Researcher: The target is an ArsR family transcriptional regulator from Natrialbaceae: MDRDDPRPDPADGSPAALPAGWEATDHPIALGDLFQLLATDRTRQLLYFLTARGGTVFVEDLEAAFDADAVVGFHHIQFPRLVDLHIIDYDREAGAITLTPIGDDLRPALEHIRAMDDPEIAAVPDRAEQ

The starting nanobody, numbered sequentially, is: QVQLQESGGGSVQAGGSLKLSCAASGRTFSLLILGWFRQAPGQDREFVATIFGDDFTLYADSVKGRFTISRDNAKNTGYLQMNSLKPEDTAVYYCAAVHSYTGGFDTDPLYWGQGTQVTVSS

Co-folded model of the target and the binder:
Amino acid sequence: MDRDDPRPDPADGSPAALPAGWEATDHPIALGDLFQLLATDRTRQLLYFLTARGGTVFVEDLEAAFDADAVVGFHHIQFPRLVDLHIIDYDREAGAITLTPIGDDLRPALEHIRAMDDPEIAAVPDRAEQ
Amino acid sequence: QVQLQESGGGSVQAGGSLKLSCAASGRTFSLLILGWFRQAPGQDREFVATIFGDDFTLYADSVKGRFTISRDNAKNTGYLQMNSLKPEDTAVYYCAAVHSYTGGFDTDPLYWGQGTQVTVSS
Repeated sequence: MDRDDPRPDPADGSPAALPAGWEATDHPIALGDLFQLLATDRTRQLLYFLTARGGTVFVEDLEAAFDADAVVGFHHIQFPRLVDLHIIDYDREAGAITLTPIGDDLRPALEHIRAMDDPEIAAVPDRAEQ
Repeated sequence: QVQLQESGGGSVQAGGSLKLSCAASGRTFSLLILGWFRQAPGQDREFVATIFGDDFTLYADSVKGRFTISRDNAKNTGYLQMNSLKPEDTAVYYCAAVHSYTGGFDTDPLYWGQGTQVTVSS
């Protein structure tokens, strides 16, 4: 809370949620949480990868597309946060990551920001098996 | 490092209009997400409007049809046009931004402005 930065506290952790359907309705994730989530390059990379494929992605697909350090980071940082925000379901035993309806509804916003993102971050492979 | 500067706040009669600006300065990079939030005395901060990329916008129900968020990439600036203002719009308005160019060493990836006061009189 008391940072040296003069900015006010972010709205993260607020119970307020946006509805689904980004263009016309509220999204169920609090906007402050979404801003904080999308501020991290690695998180945007992962979300671009997941939303480009849709449905279920396996850890092996991530291992084929990303270096080992990134995949370790996904396990320790991104997966827990994305599960907590109800963006993904993670079946650890099956190694399966599935976008929820909430996660899938992020697709239009992610497409718009991907178009402007750093090319290195935006150029995540669309296919794991090449 | 990015800094955000809000301007355009002030006092206005109910039914009036104001246009807020949020100018980003610092190293060259793309503005990915811009948002406006507000906080009235004794209340939690609430979402007002956001723009993802160039033109994907969302608004709180309380401001739909009255407020318009926009951005000017050439000026690295975002705007909130506020029309048909009501006394309940009285608050400190904060902009927040996400930028693409973090370089992997950004210790504070979400940037906030200092806030600008909007007061709407009956």

Modeller: Every structure here, and every gain, loss or lack of change in binding, is computed rather than measured.

Researcher: What happens when the nanobody's CDR2 takes aspartate 54 to leucine and phenylalanine 56 to tyrosine?

Modeller: Computed binding goes up, and this variant becomes the template. Asp54 only grazes the target's Met116, whereas leucine packs against it, a plausible hydrophobic match. Tyr56 keeps the target's Pro108, Ala109 and His112 but loses Trp22 as the pose shifts. Neither mutation can be credited alone.

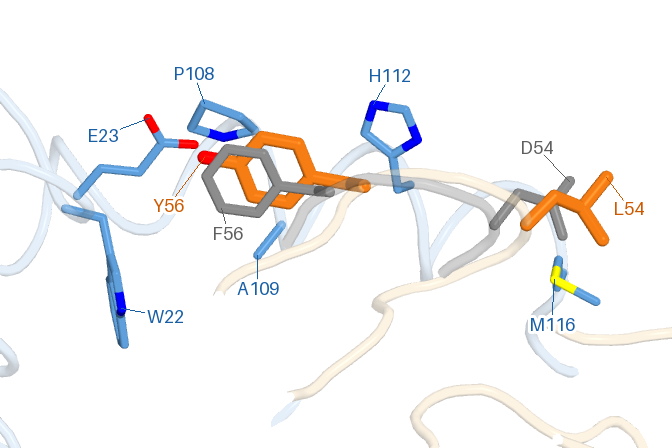
Phenylalanine 56 to tyrosine and aspartate 54 to leucine near the target's His112 and Met116, with old side chains gray, new ones orange and target residues blue. Only one of the repeated predictions is pictured each time, with dashes for its possible hydrogen bonds; the discussion ignores those that don't recur across predictions.

Researcher: What about isoleucine 33 to tyrosine in CDR1, with aspartate 55 to serine?

Modeller: The pair is predicted to weaken binding greatly, leaving no reliable pose. In the template, Ile33 nestles against the target's Phe35, Leu38 and Ile113, and Asp55 hydrogen-bonds to its His112. Tyrosine may be too bulky, serine too short, or both.

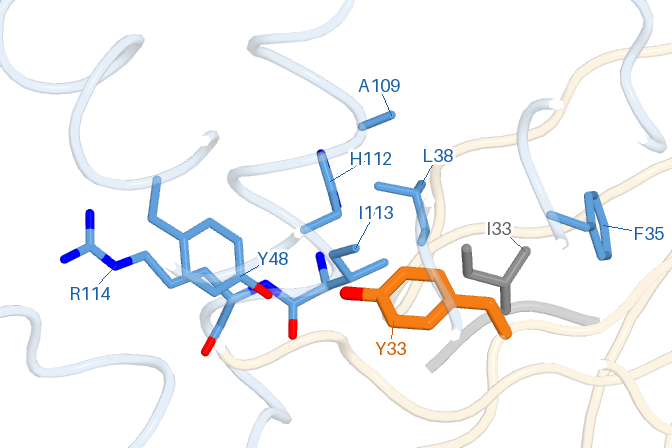
Isoleucine 33 to tyrosine, overlaid on the template's pose near the target's Phe35, Leu38 and Ile113.

Researcher: And serine 100 to threonine with aspartate 108 to asparagine, in CDR3?

Modeller: Computed binding holds steady, so the template stays. Ser100 hydrogen-bonds to the target's Asp117 and Asp118 backbone; threonine bonds to its Arg44 instead, perhaps an even trade. Position 108 remains peripheral.

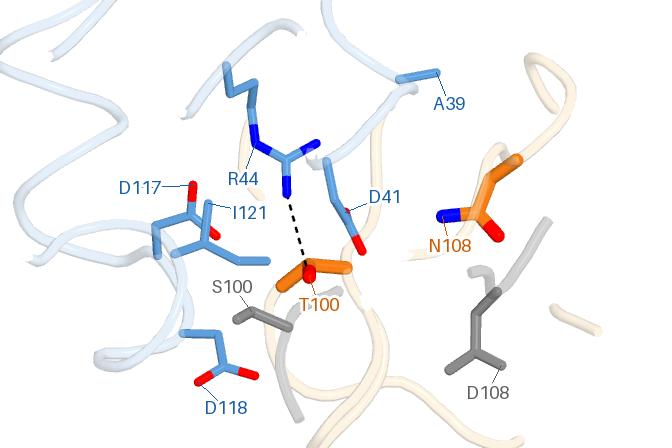
Serine 100 to threonine and aspartate 108 to asparagine, with the target's Asp41, Arg44 and Asp117.

Researcher: How does leucine 32 to glutamate fare with phenylalanine 105 to histidine?

Modeller: Computed binding goes down sharply, and the complex cannot be placed with confidence. CDR1's Leu32 lies against the target's Arg44, Ile113, Met116 and Asp117, where burying a carboxylate would probably be costly. Phe105 only brushes the target's Asp41, making it the less likely cause.

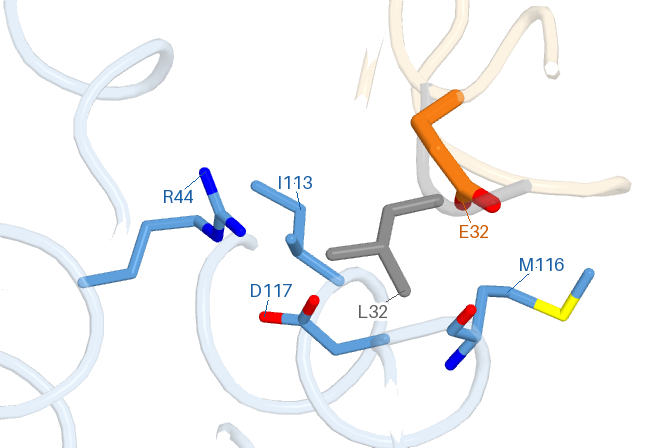
Leucine 32 to glutamate among the target's Arg44, Ile113, Met116 and Asp117.

Researcher: What about valine 98 to isoleucine and threonine 102 to valine, both in CDR3?

Modeller: They are predicted to weaken binding. Ile98 keeps valine's contacts with the target's Phe35 and Ala39 and adds Leu38, while position 102 still skims its Asp118. The contacts do not explain the loss.

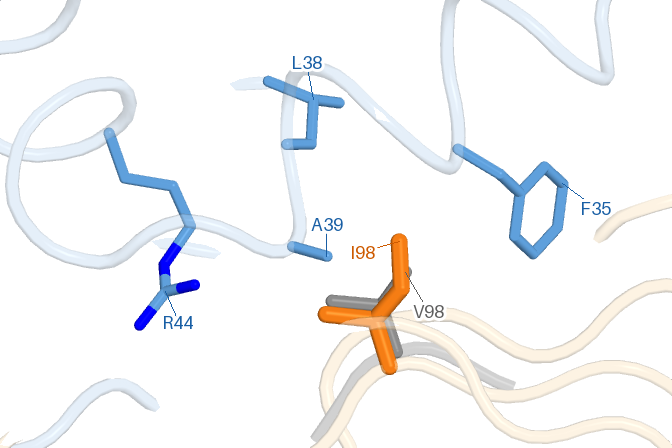
Valine 98 to isoleucine beside the target's Phe35, Leu38 and Ala39.

Researcher: And leucine 54 to isoleucine with alanine 96 to tyrosine?

Modeller: Computed binding goes down. Ile54 still meets the target's Met116, and Tyr96 its Phe35, but the pose moves: the nanobody's Ile33 loses the target's Ile113, and Leu110 loses Phe35. A ring replacing a methyl group may displace its neighbours.

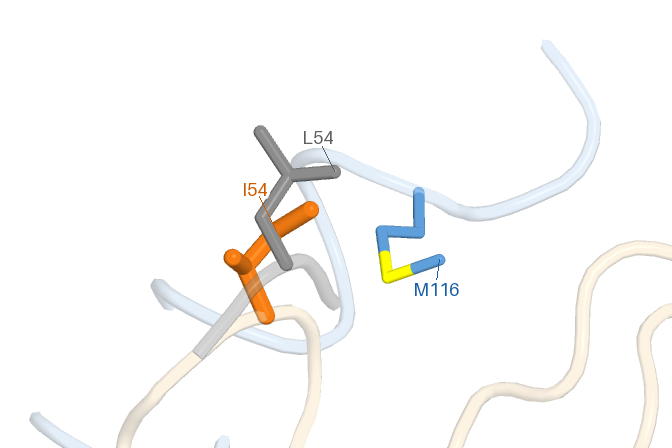
Leucine 54 to isoleucine beside the target's Met116.

Researcher: Suppose leucine 32 to glutamate comes with glycine 103 to lysine?

Modeller: A large drop in binding is predicted, with no dependable pose. Glutamate again replaces a well-packed leucine, which strengthens the suspicion against it. Lysine could also disturb Gly103's backbone hydrogen bond to the target's Asp118.

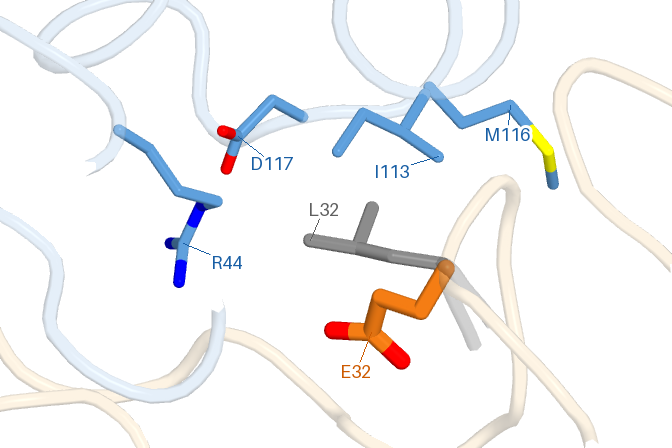
Leucine 32 to glutamate, overlaid on the template's pose near the target's Arg44, Ile113 and Met116.

Researcher: What does aspartate 108 to asparagine do alone?

Modeller: Computed binding is essentially unchanged. Aspartate just grazes the target's Ala39, and asparagine finds no lasting partner, so this charge seems to matter little.

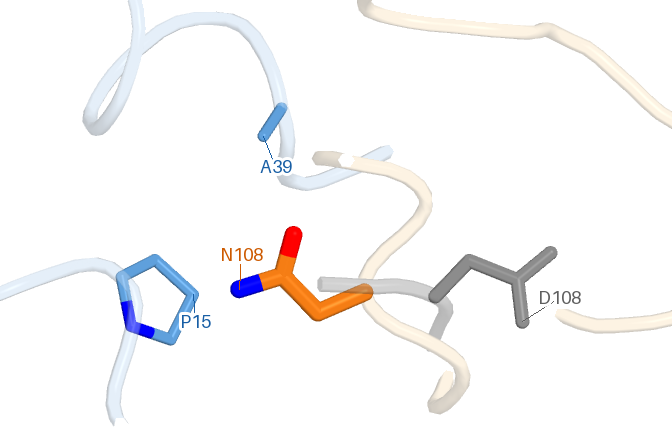
Aspartate 108 to asparagine near the target's Ala39, with the old binder overlaid on the new pose.

Researcher: And leucine 32 to tryptophan alone?

Modeller: That is predicted to weaken binding severely, and no trustworthy pose emerges. Hydrophobicity is evidently not enough: the space leucine fills by the target's Ile113 and Met116 probably cannot hold an indole ring.

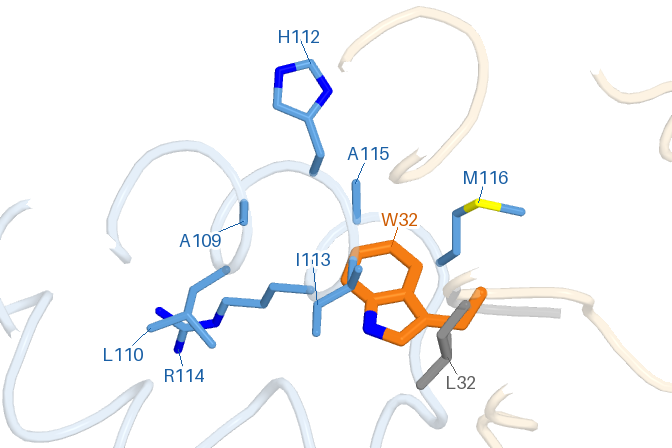
Leucine 32 to tryptophan, overlaid on the template's pose near the target's Ile113 and Met116.

Researcher: What about serine 30 to arginine in CDR1, with aspartate 108 to asparagine?

Modeller: Computed binding goes up, making this the template. Ser30 hydrogen-bonds to the target's Met116 backbone; arginine lies against its Asp117 and Asp118, where positive charge should be welcome. Asn108 now hydrogen-bonds to the target's Asp41. Since that mutation is neutral alone, arginine probably drives the gain, though they may cooperate.

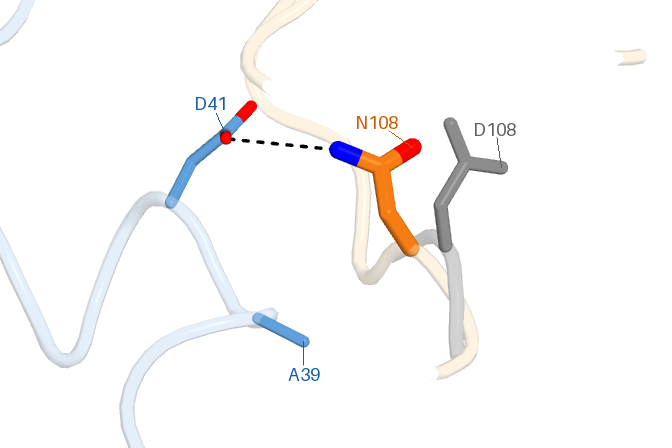
Aspartate 108 to asparagine near the target's Ala39 and Asp41, with the old binder overlaid on the new pose.

Researcher: And proline 109 to asparagine, in CDR3?

Modeller: It is predicted to strengthen binding and is carried forward. Proline makes no stable contact, whereas Asn109 forms a backbone-to-backbone hydrogen bond with the target's Ala39. Proline lacks an amide hydrogen and restricts the chain, so replacing it may let the loop settle. The nanobody's Thr107 backbone also gains a bond to the target's Thr40, although Asp106 comes near the like-charged target Asp41.

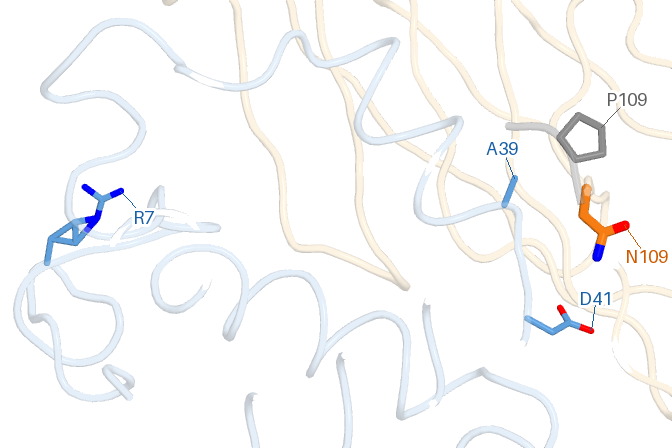
Proline 109 to asparagine near the target's Ala39 and Asp41.

Researcher: What happens with asparagine 109 to isoleucine and leucine 110 to glutamine?

Modeller: Computed binding goes down. Ile109 loses the bond to the target's Ala39, so simply removing proline does not guarantee it. Gln110 keeps the target's Phe35 and bonds to its Gln36 backbone, but the nanobody's Phe37, Val98 and Phe105 lose packing. New hydrogen bonds from Asn108 apparently fail to compensate.

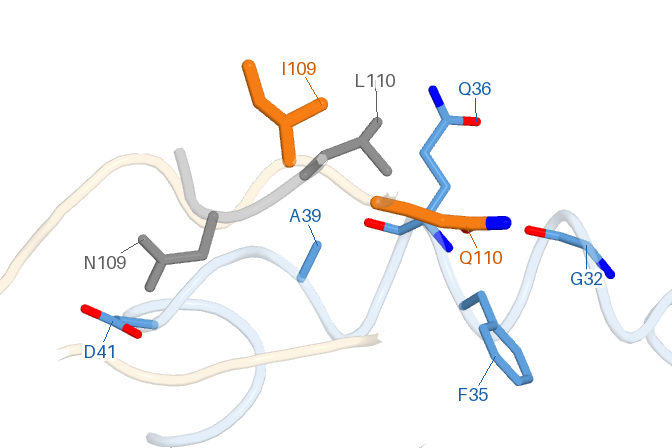
Leucine 110 to glutamine and asparagine 109 to isoleucine, with the target's Phe35, Gln36 and Ala39.

Researcher: And leucine 58 to tyrosine with tyrosine 101 to isoleucine?

Modeller: No real change in binding is predicted. Position 58 keeps the target's Trp22 and exchanges Leu18 for Pro19 and Leu31, while 101 stays marginal. Lost hydrogen bonds from the nanobody's Arg30 and Asp106 may offset any benefit.

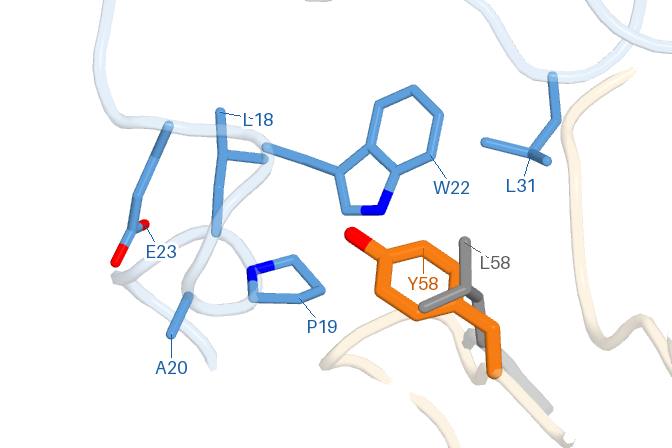
Leucine 58 to tyrosine near the target's Leu18, Pro19, Trp22 and Leu31.

Researcher: What about leucine 34 to isoleucine with asparagine 108 to aspartate?

Modeller: Computed binding stays level, and the template stands. Before and after, position 34 only brushes the target's Phe35 and position 108 its Ala39, so little seems at stake.

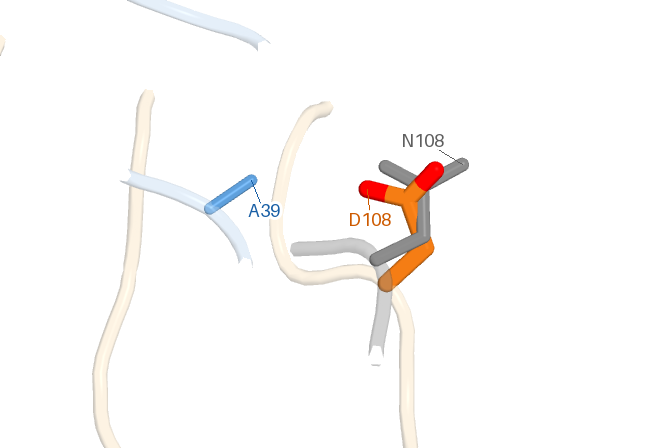
Asparagine 108 to aspartate beside the target's Ala39.

Researcher: And arginine 30 to glycine with tyrosine 56 to glutamate?

Modeller: Together they are predicted to weaken binding greatly. Glycine gives up the template's salt bridge to the target's Asp118, packing against Asp117 and bond to the Met116 backbone. Glu56 keeps the target's His112 but loses Pro19, Pro108 and Ala109, nonpolar surfaces that better suit a ring. Either loss could dominate.

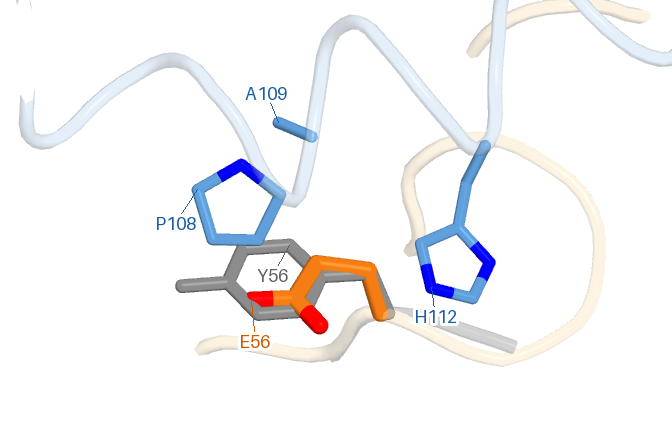
Tyrosine 56 to glutamate near the target's Pro108, Ala109 and His112, with the old binder overlaid on the new pose.

Researcher: How about phenylalanine 52 to glycine with alanine 96 to tryptophan?

Modeller: Computed binding goes down steeply, with no credible pose. Removing CDR2's Phe52 probably leaves a cavity against the target's Leu34, Ala109 and Ile113, while tryptophan may crowd its Phe35. Both large rings tried at 96 accompany losses, though neither is tested alone.

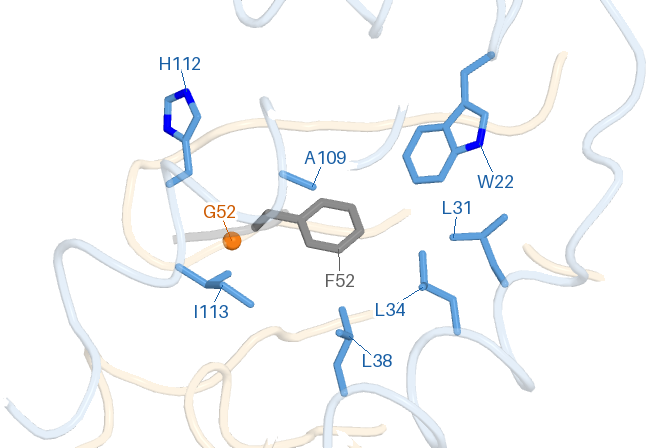
Phenylalanine 52 to glycine, overlaid on the template's pose near the target's Leu34, Ala109 and Ile113.

Researcher: And threonine 107 to serine?

Modeller: Computed binding barely moves. The backbone bond to the target's Thr40 disappears, but the nanobody's Asn109 gains a bond to the target's Ala39 backbone, and Asp106 leaves the target's Asp41. This stretch seems able to trade contacts.

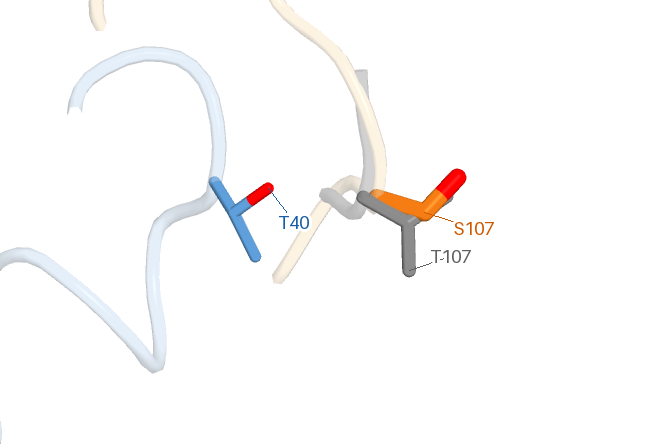
Threonine 107 to serine beside the target's Thr40.

Researcher: What about phenylalanine 105 to isoleucine?

Modeller: The predicted effect is neutral. Phenylalanine rests against the target's Asp41, Arg42, Glu120 and Ile121, whereas isoleucine makes no lasting contact. That mostly charged patch may offer a ring little reward.

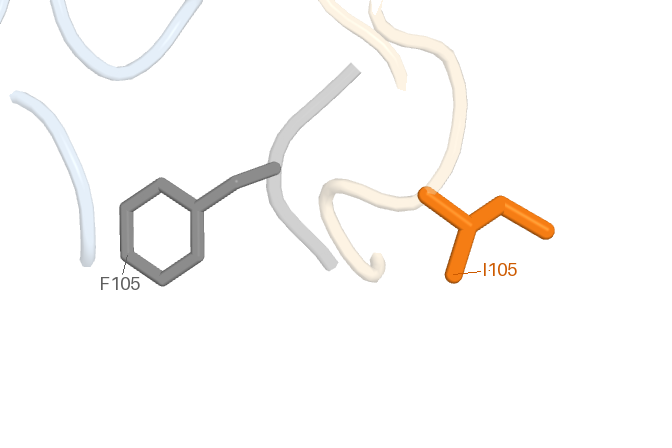
Phenylalanine 105 to isoleucine, with the old binder overlaid on the new pose and no target residue close enough to draw.

Researcher: Which design comes out best?

Modeller: The template carrying Arg30, Leu54, Tyr56, Asn108 and Asn109, which has a confidently modelled interface and far stronger predicted binding than the start: QVQLQESGGGSVQAGGSLKLSCAASGRTFRLLILGWFRQAPGQDREFVATIFGLDYTLYADSVKGRFTISRDNAKNTGYLQMNSLKPEDTAVYYCAAVHSYTGGFDTNNLYWGQGTQVTVSS

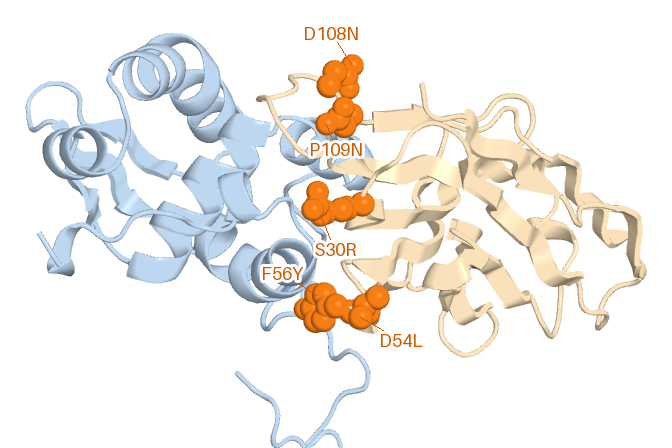
The whole final complex, with the target pale blue, the binder pale orange and side chains that differ from the start as orange spheres.

Researcher: So what does this target want from a binder?

Modeller: The predictions favor closely fitted hydrophobic side chains against the target's Phe35, Leu38, Ala109, Ile113 and Met116. On the nanobody, that means keeping Leu32, Ile33, Phe52, Val98 and Leu110, with a small residue at 96, leucine at 54 and an aromatic ring at 56.

Around that core, they favor Arg30 facing the target's Asp117 and Asp118, Asp55 bonding to its His112, and Asn109 pairing with its Ala39 backbone. Nanobody positions 105, 107 and 108 tolerate the substitutions tried.

The clearest thing to avoid is tryptophan at 32. Paired mutations also caution against glutamate at 32 or 56, large rings at 33 or 96, and glycine at 30 or 52.